# Designing a minibinder against chorismate mutase

The target was a chorismate mutase from Bacillota, possibly one domain of a larger protein. This enzyme converts chorismate to prephenate in aromatic amino acid biosynthesis.

Target sequence: MDLNSVRIEINKIDKEIVACMEKRFNLAVEIGKYKKENNLPVYDEVREKKVIESCIGYLNNKNYASHIEYIYMQIMNSSKELQL

Starting binder, 64 residues: IIAGMLRFSRRMVRKLKKKGASKEDIEELDRLIKKLANAKNDKEGLKLYWEINRVIWNAAEKLQ

The predicted pose of the binder on its target:
């Protein structure tokens, strides 16, 4: 295994991850503006649990399940902070 | 992953205190965070983290 070539591949993946995360955050901000204007709660635990369950379901390697759950909880927590 | 849960939880407690969250909410969070710090595994930690997040975000909505 060539460590430098693996790191180059990870860097390419990180660029894609950040681009998707930015799109997701932009949408979360727009949803938050709508909720604030309509006096709707920002927090919806039932919805968040369904999203996380779906994301875990995308995994082929279920050893990552608790890591995906934690990461998505942090993503959604960051999104909620942006809406405040 | 427990270390990250603790960092976020403690940061949010400080933020909620600054914004004037009720004594009752802060005490409940401190209790849950203590349990999280002693969690035996990630599954137990995640269950506690859901409880902590519920209190955090309900408290945050009260302050809006």
């Amino acid at each position: 295994m060539d460590l430098n070539s693996v790191r180059i591949e990870i860097n390419k993946i990180d660029k894609e991850i950040v681009a998707c995360m930015e799109k997701r955050f932009n949408l979360a901000v727009e949803i938050g503006k709508y909720k604030k204007e309509n006096n709707l709660p920002v927090y919806d635990e039932v919805r968040e649990k369904k999203v996380i369950e779906s994301c875990i379901g995308y995994l082929n390697n279920k050893n990552y399940a608790s890591h995906i759950e934690y990461i998505y909880m942090q993503i959604m927590n960051s999104s909620k902070e942006l809406q405040l | 992953i427990i270390a990250g849960m603790l960092r976020f939880s403690r940061r949010m407690v400080r933020k909620l205190k600054k914004k004037g969250a009720s004594k009752e909410d802060i005490e409940e969070l401190d209790r849950l965070i203590k349990k999280l710090a002693n969690a035996k595994n990630d599954k137990e930690g995640l269950k506690l983290y859901w409880e902590i997040n519920r209190v955090i975000w309900n408290a945050a909505e009260k302050l809006q």

The site comprised helical surfaces at target residues E45–I52 and S66–E81, flanked by loop residues L40–Y43 and L84. The binder faced it mainly with helices 1 and 3. Every structure and binding effect here was predicted by computation, and none was measured.

Each design was made from, and compared with, the best one so far, called the reference. All changes were in the binder.

## Design 1: E51K

Binder E51, in helix 3, had no stable contact with the target. The E51K variant was predicted to bind about as well as the reference, which remained the starting design. Lysine found no partner either, probably explaining why the charge reversal mattered little.

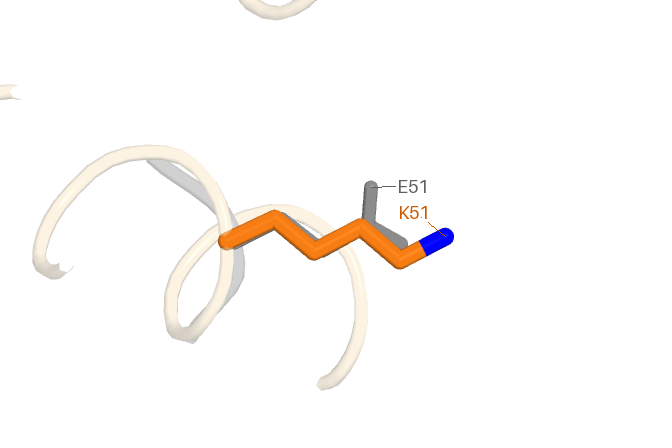
E51K, with the old side chain gray and the new one orange; target residues, blue in these close-ups, are too distant to appear. Only one of the repeated predictions is pictured each time, with dashes for its possible hydrogen bonds; a bond that most other predictions lack is treated as absent in the text.

## Design 2: I1V and E61R

Binder I1, in the N-terminal loop, lay against target S66, H67 and Y70, while E61 in helix 3 touched target P41. This mutant was expected to bind less avidly and was dropped. The shorter valine kept only Y70, and arginine merely grazed P41. Either loss could have been responsible.

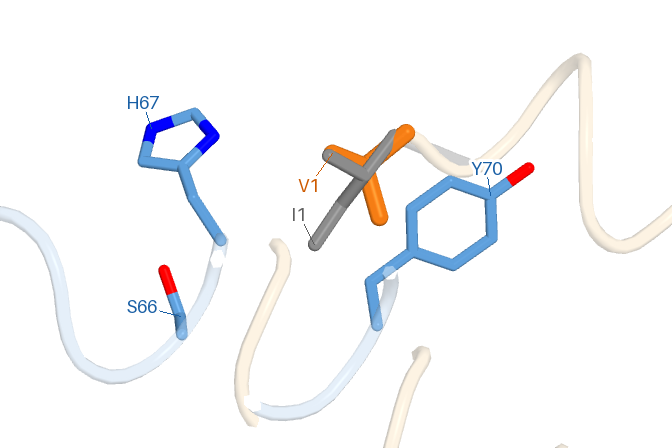
I1V beside target S66, H67 and Y70.

## Design 3: R54K and E61Y

Binder R54, in helix 3, formed a salt bridge with target E45 near the like-charged K49; binder E61 touched P41. This form gripped the target about as tightly in the model and was not kept. K54 rested against Y43 instead, and Y61 still met P41. Losing the bridge may have been offset by new packing or relief from repulsion.

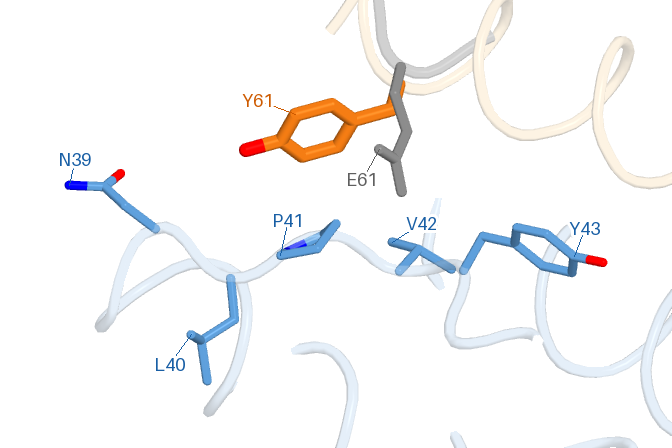
E61Y beside target N39, L40, P41, V42 and Y43.

## Design 4: M5I and W57D

Binder M5, in helix 1, touched target Y70. W57, in helix 3, lay against target Y43, N77, K80 and E81 and hydrogen-bonded to N77. Introducing both changes sharply lowered predicted binding, and they were discarded. No reliable bound structure emerged. Replacing a broad ring with a small acid near E81 was the likelier cause, although M5I was not tested separately.

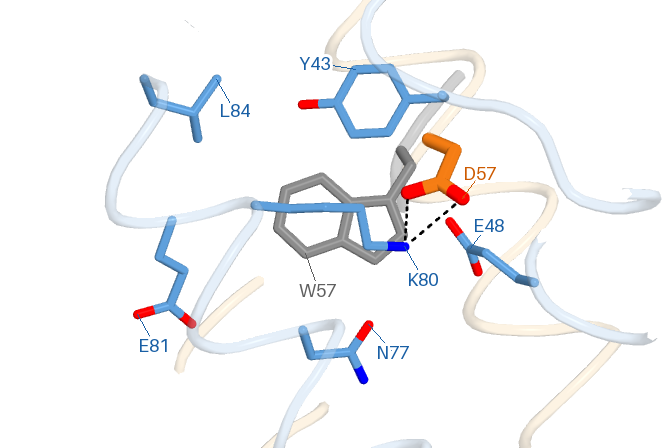
W57D with target Y43, E48, N77, K80, E81 and L84.

## Design 5: M5Q and F8Y

In helix 1, binder M5 contacted target Y70 and F8 contacted N77. No appreciable effect on affinity was expected, so the reference stood. Q5 hydrogen-bonded to N77, and Y8 kept the ring contact. Binder M12 and K15 gained packing around target E81 and L84, while binder L46 lost S66, E69 and Y70, suggesting an even trade.

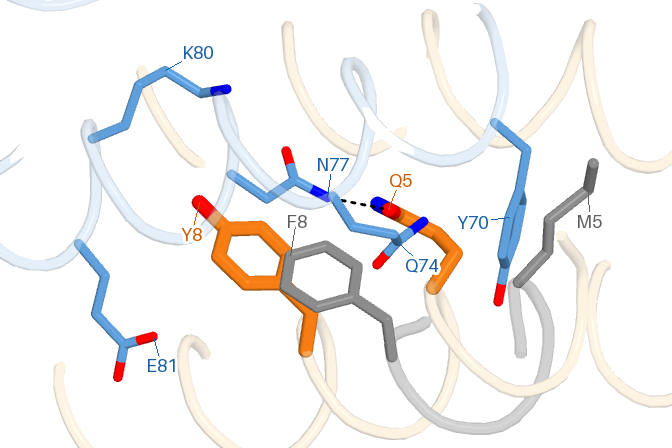
F8Y and M5Q with target Y70, Q74, N77, K80 and E81.

## Design 6: N58P

Binder N58, in helix 3, only brushed target Y43. The N58P variant was predicted to bind better and became the reference. Proline settled against Y43; binder W57 also reached target L84 and E61 reached V42, although binder Y49 lost Y70. Proline usually disrupts helices, but near this helix's end it may have adjusted the fit while offering Y43 a nonpolar surface.

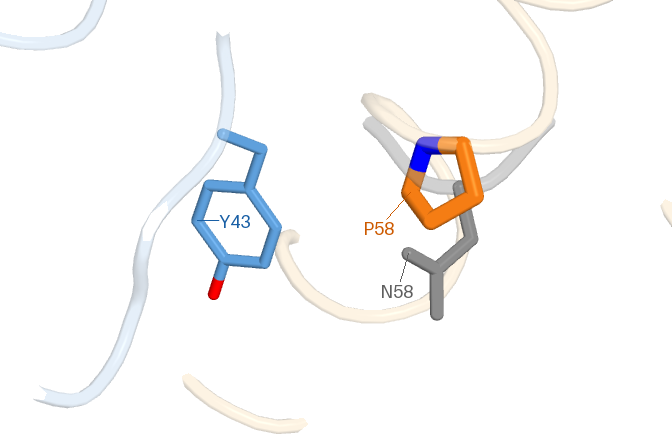
N58P beside target Y43.

## Design 7: W57Q

Binder W57 now touched target Y43, N77, K80, E81 and L84, with its hydrogen bond to N77 intact. The W57Q mutant was expected to bind far less avidly and was dropped. The binder could not be placed with confidence. Glutamine can donate a hydrogen bond but, like aspartate, lacks the broad ring that this position apparently needed.

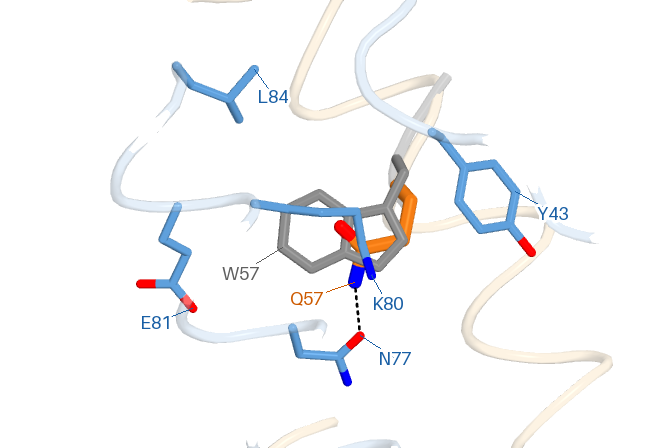
W57Q with target Y43, N77, K80, E81 and L84.

## Design 8: F8T and R54N

Binder F8 rested against target N77, and R54 paired with E45. This form held the target less tightly in the model and was set aside. T8 hydrogen-bonded to Q74, and N54 to Y43 and E45. These bonds perhaps failed to repay the loss of a ring, a charge or both, since exposed polar groups already bond well with water.

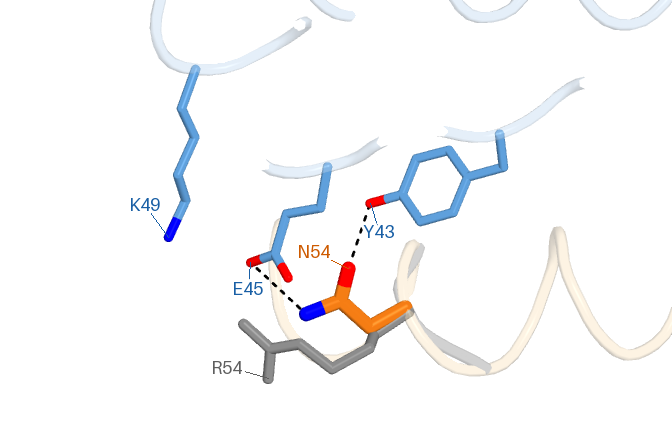
R54N with target Y43, E45 and K49.

## Design 9: N53Q and E61D

In helix 3, binder N53 hydrogen-bonded to target N77, while E61 touched P41 and V42 and bonded to the V42 backbone. Introducing these changes lowered predicted binding, so neither was kept. Q53 retained its bond and added Y43 and M73; D61 retained its bond but lost packing against V42. The contacts did not clearly explain the decline.

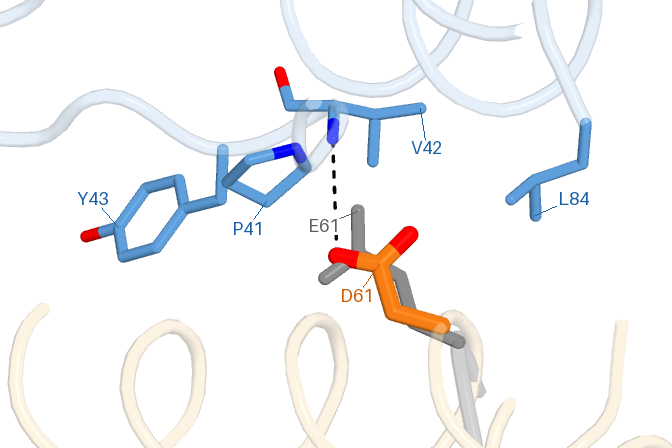
E61D with target P41, V42, Y43 and L84.

## Design 10: I1L and R11E

Binder I1 now touched target H67 and Y70, and R11 in helix 1 formed a salt bridge with E81. The expected effect on affinity was negligible, and the reference stood. L1 added S66, whereas E11 had no lasting partner. Binder Y49 regained Y70 but lost a hydrogen bond to N77. The R11 bridge seemed dispensable, unless the added packing masked its loss.

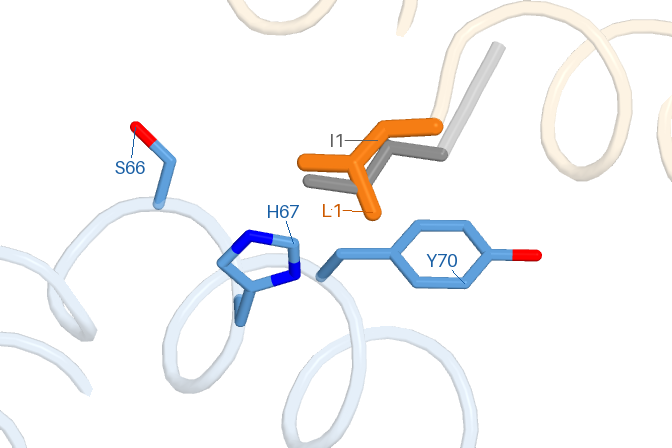
I1L beside target S66, H67 and Y70.

## Design 11: F8K and Y49P

Binder F8 contacted target N77. Y49, in helix 3, lay against M73 and Q74 and hydrogen-bonded to Q74 and N77. This variant was predicted to bind far worse and was discarded. It yielded no trustworthy complex. Both rings were gone, and proline this far from the C-terminus may have distorted helix 3, but the causes could not be separated.

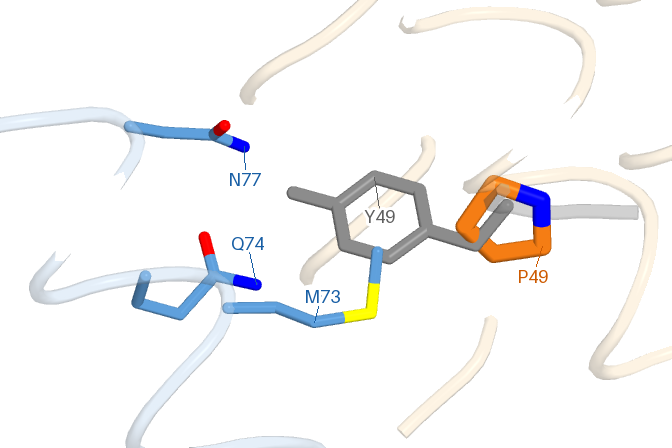
Y49P with target M73, Q74 and N77.

## Design 12: M5W and W50D

Binder M5 touched target Y70. W50, in helix 3, lay against E45, E48, K49, I52 and M73 and hydrogen-bonded to E69. This mutant was expected to bind less avidly and was dropped. W5 kept Y70, while D50 paired with K49 but sat near the like-charged E45. Contacts shifted elsewhere too, though losing the ring against I52 and M73 was a plausible cause.

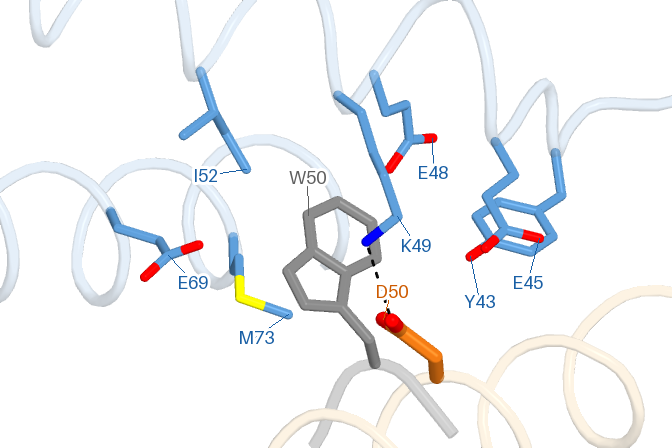
W50D with target Y43, E45, E48, K49, I52, E69 and M73.

## Design 13: I1M and Y49F

Binder I1 touched target H67 and Y70; Y49 lay against M73 and Q74, bonding to Q74 and N77. This form gripped the target far more tightly in the model and became the reference, carrying both changes alongside N58P.

M1 reached S66 as well. F49 gave up the hydrogen bonds and added Y70, while binder E61 lost packing against V42. Nonpolar packing around Y70 may have outweighed the hydroxyl's bonds. However, design 10 gained similar contacts without benefit, so the explanation was incomplete, and neither change could be credited alone.

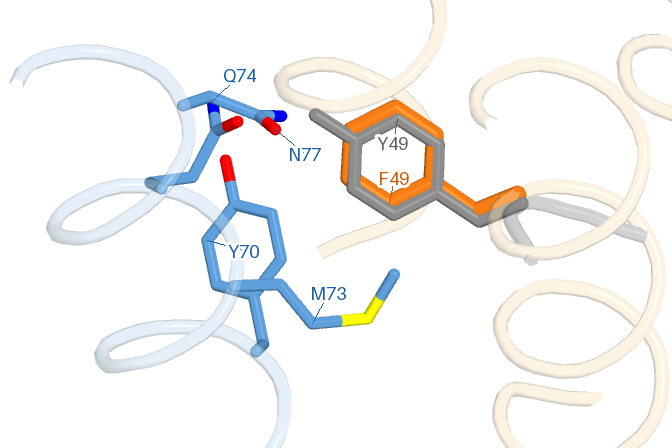
Y49F with target Y70, M73, Q74 and N77.

## Design 14: M5L and W50R

Binder M5 still touched target Y70, and W50 spanned E45, E48, K49, I52 and M73 while bonding to E69. Introducing these changes greatly lowered predicted binding, and they were rejected. L5 kept Y70, but R50 made only a salt bridge with E69, and binder M1 and L46 lost contacts. As with aspartate, an ion pair seemed a poor substitute for tryptophan's packing.

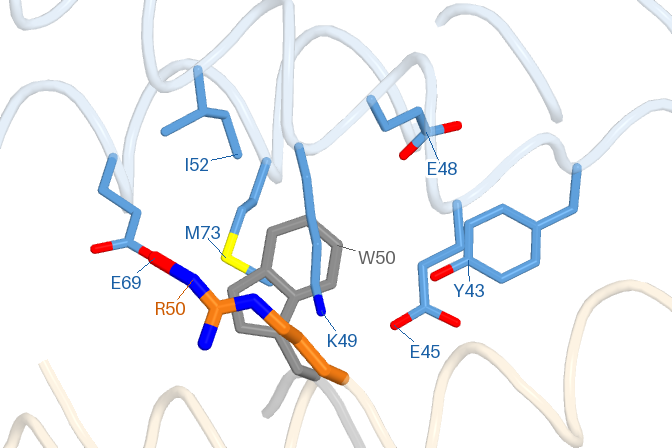
W50R with target Y43, E45, E48, K49, I52, E69 and M73.

## Design 15: M1S and F8N

Binder M1 covered target S66, H67 and Y70, and F8 touched Q74 and N77. The expected effect on affinity was strongly detrimental, so the reference stood. S1 scarcely reached Y70, and N8 kept only Q74. Both small polar replacements probably buried less surface, though their separate costs were unknown.

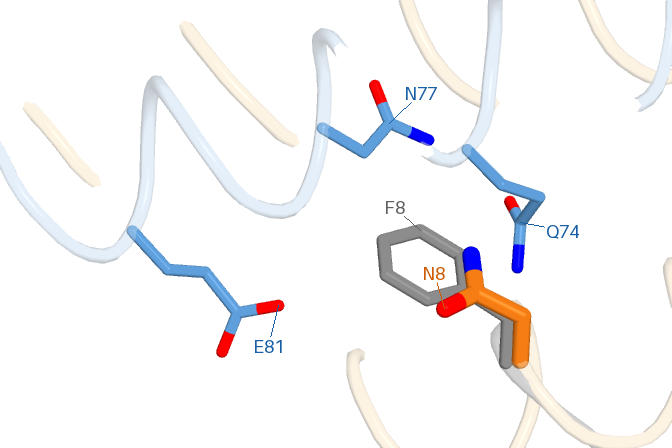
F8N with target Q74, N77 and E81.

## Design 16: R54Y

Binder R54 still paired with target E45, close to K49. The R54Y variant was predicted to bind worse and was dropped. Tyrosine lay against Y43 and E45 but carried no charge. Together with the lysine and asparagine designs, this suggested a preference for positive charge near E45.

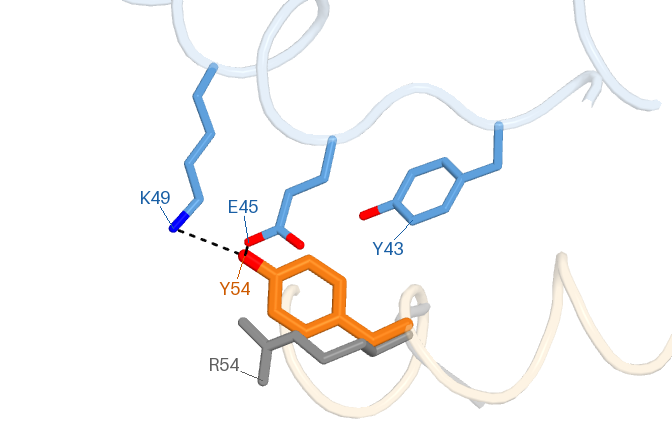
R54Y with target Y43, E45 and K49.

## Design 17: F49R

Binder F49 rested against target Y70, M73 and Q74. The F49R mutant was expected to bind far less avidly and was discarded. Arginine kept only M73, and binder M1 lost S66. A flexible, charged side chain apparently could not fill the space that suited an aromatic ring.

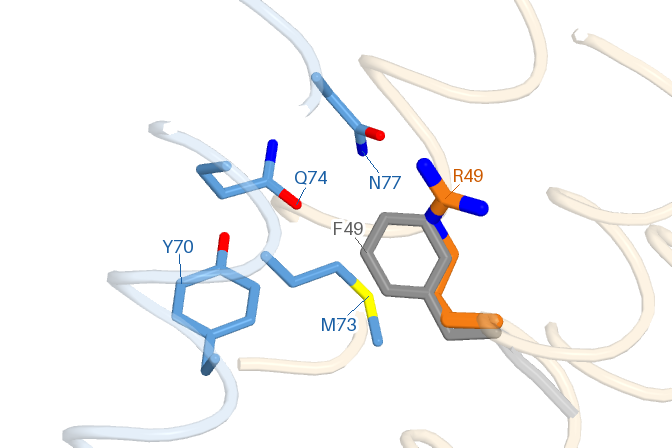
F49R with target Y70, M73, Q74 and N77.

## Design 18: G4V and E61W

Binder G4, in helix 1, lightly touched target Y70 and Q74; E61 contacted P41 and bonded to the V42 backbone. This form held the target far less tightly in the model and was not kept. V4 met Y70 and W61 met L40, P41 and V42. However, binder M1 lost S66, F49 lost Y70, and K15 lost its salt bridge with E81. Added bulk at either position may have displaced the binder.

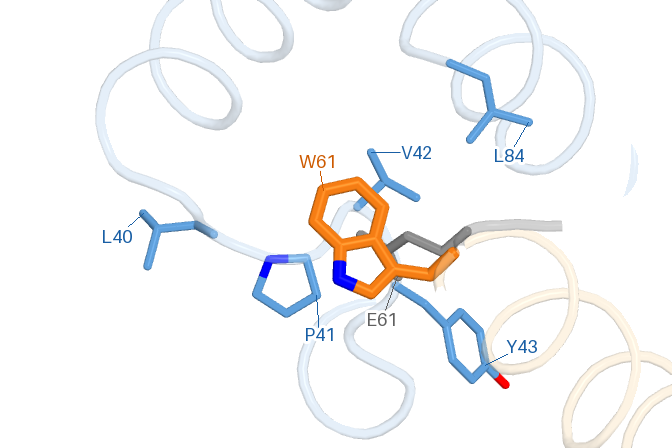
E61W with target L40, P41, V42, Y43 and L84.

## The final design

The best overall was design 13, carrying I1M, Y49F and N58P. It was predicted to bind far better than the start, with a confidently modelled interface.

Final sequence: MIAGMLRFSRRMVRKLKKKGASKEDIEELDRLIKKLANAKNDKEGLKLFWEINRVIWPAAEKLQ

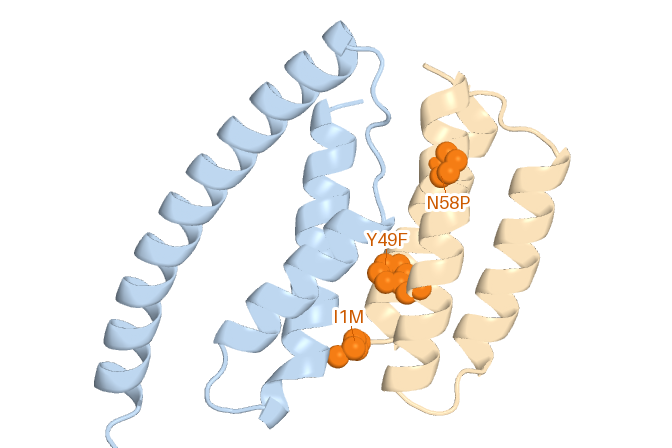
The final complex, with the target pale blue, the binder pale orange and the changed side chains as orange spheres.

## What this target wants from a binder

The predictions favored an aromatic core on binder helix 3: phenylalanine at 49 against target Y70, M73 and Q74, tryptophan at 50 over I52 and M73, and tryptophan at 57 between Y43 and the N77–L84 stretch. The evidence was most direct at 49 and 57, where single changes were tested.

Around that core, they favored proline at binder position 58 against target Y43 and positive charge at 54 near E45. Paired changes suggested, less firmly, a long nonpolar residue at 1 spanning S66, H67 and Y70, a ring at 8 near N77, and keeping N53 bonded to N77. Binder position 51 tolerated charge reversal, and position 11 may have done so too.

The predictions argued against replacing the core rings with charged or small polar residues, even when a salt bridge resulted. Designs with proline at 49, a shortened residue at 1, or added bulk at both 4 and 61 also fared poorly. New contacts alone did not ensure better predicted binding.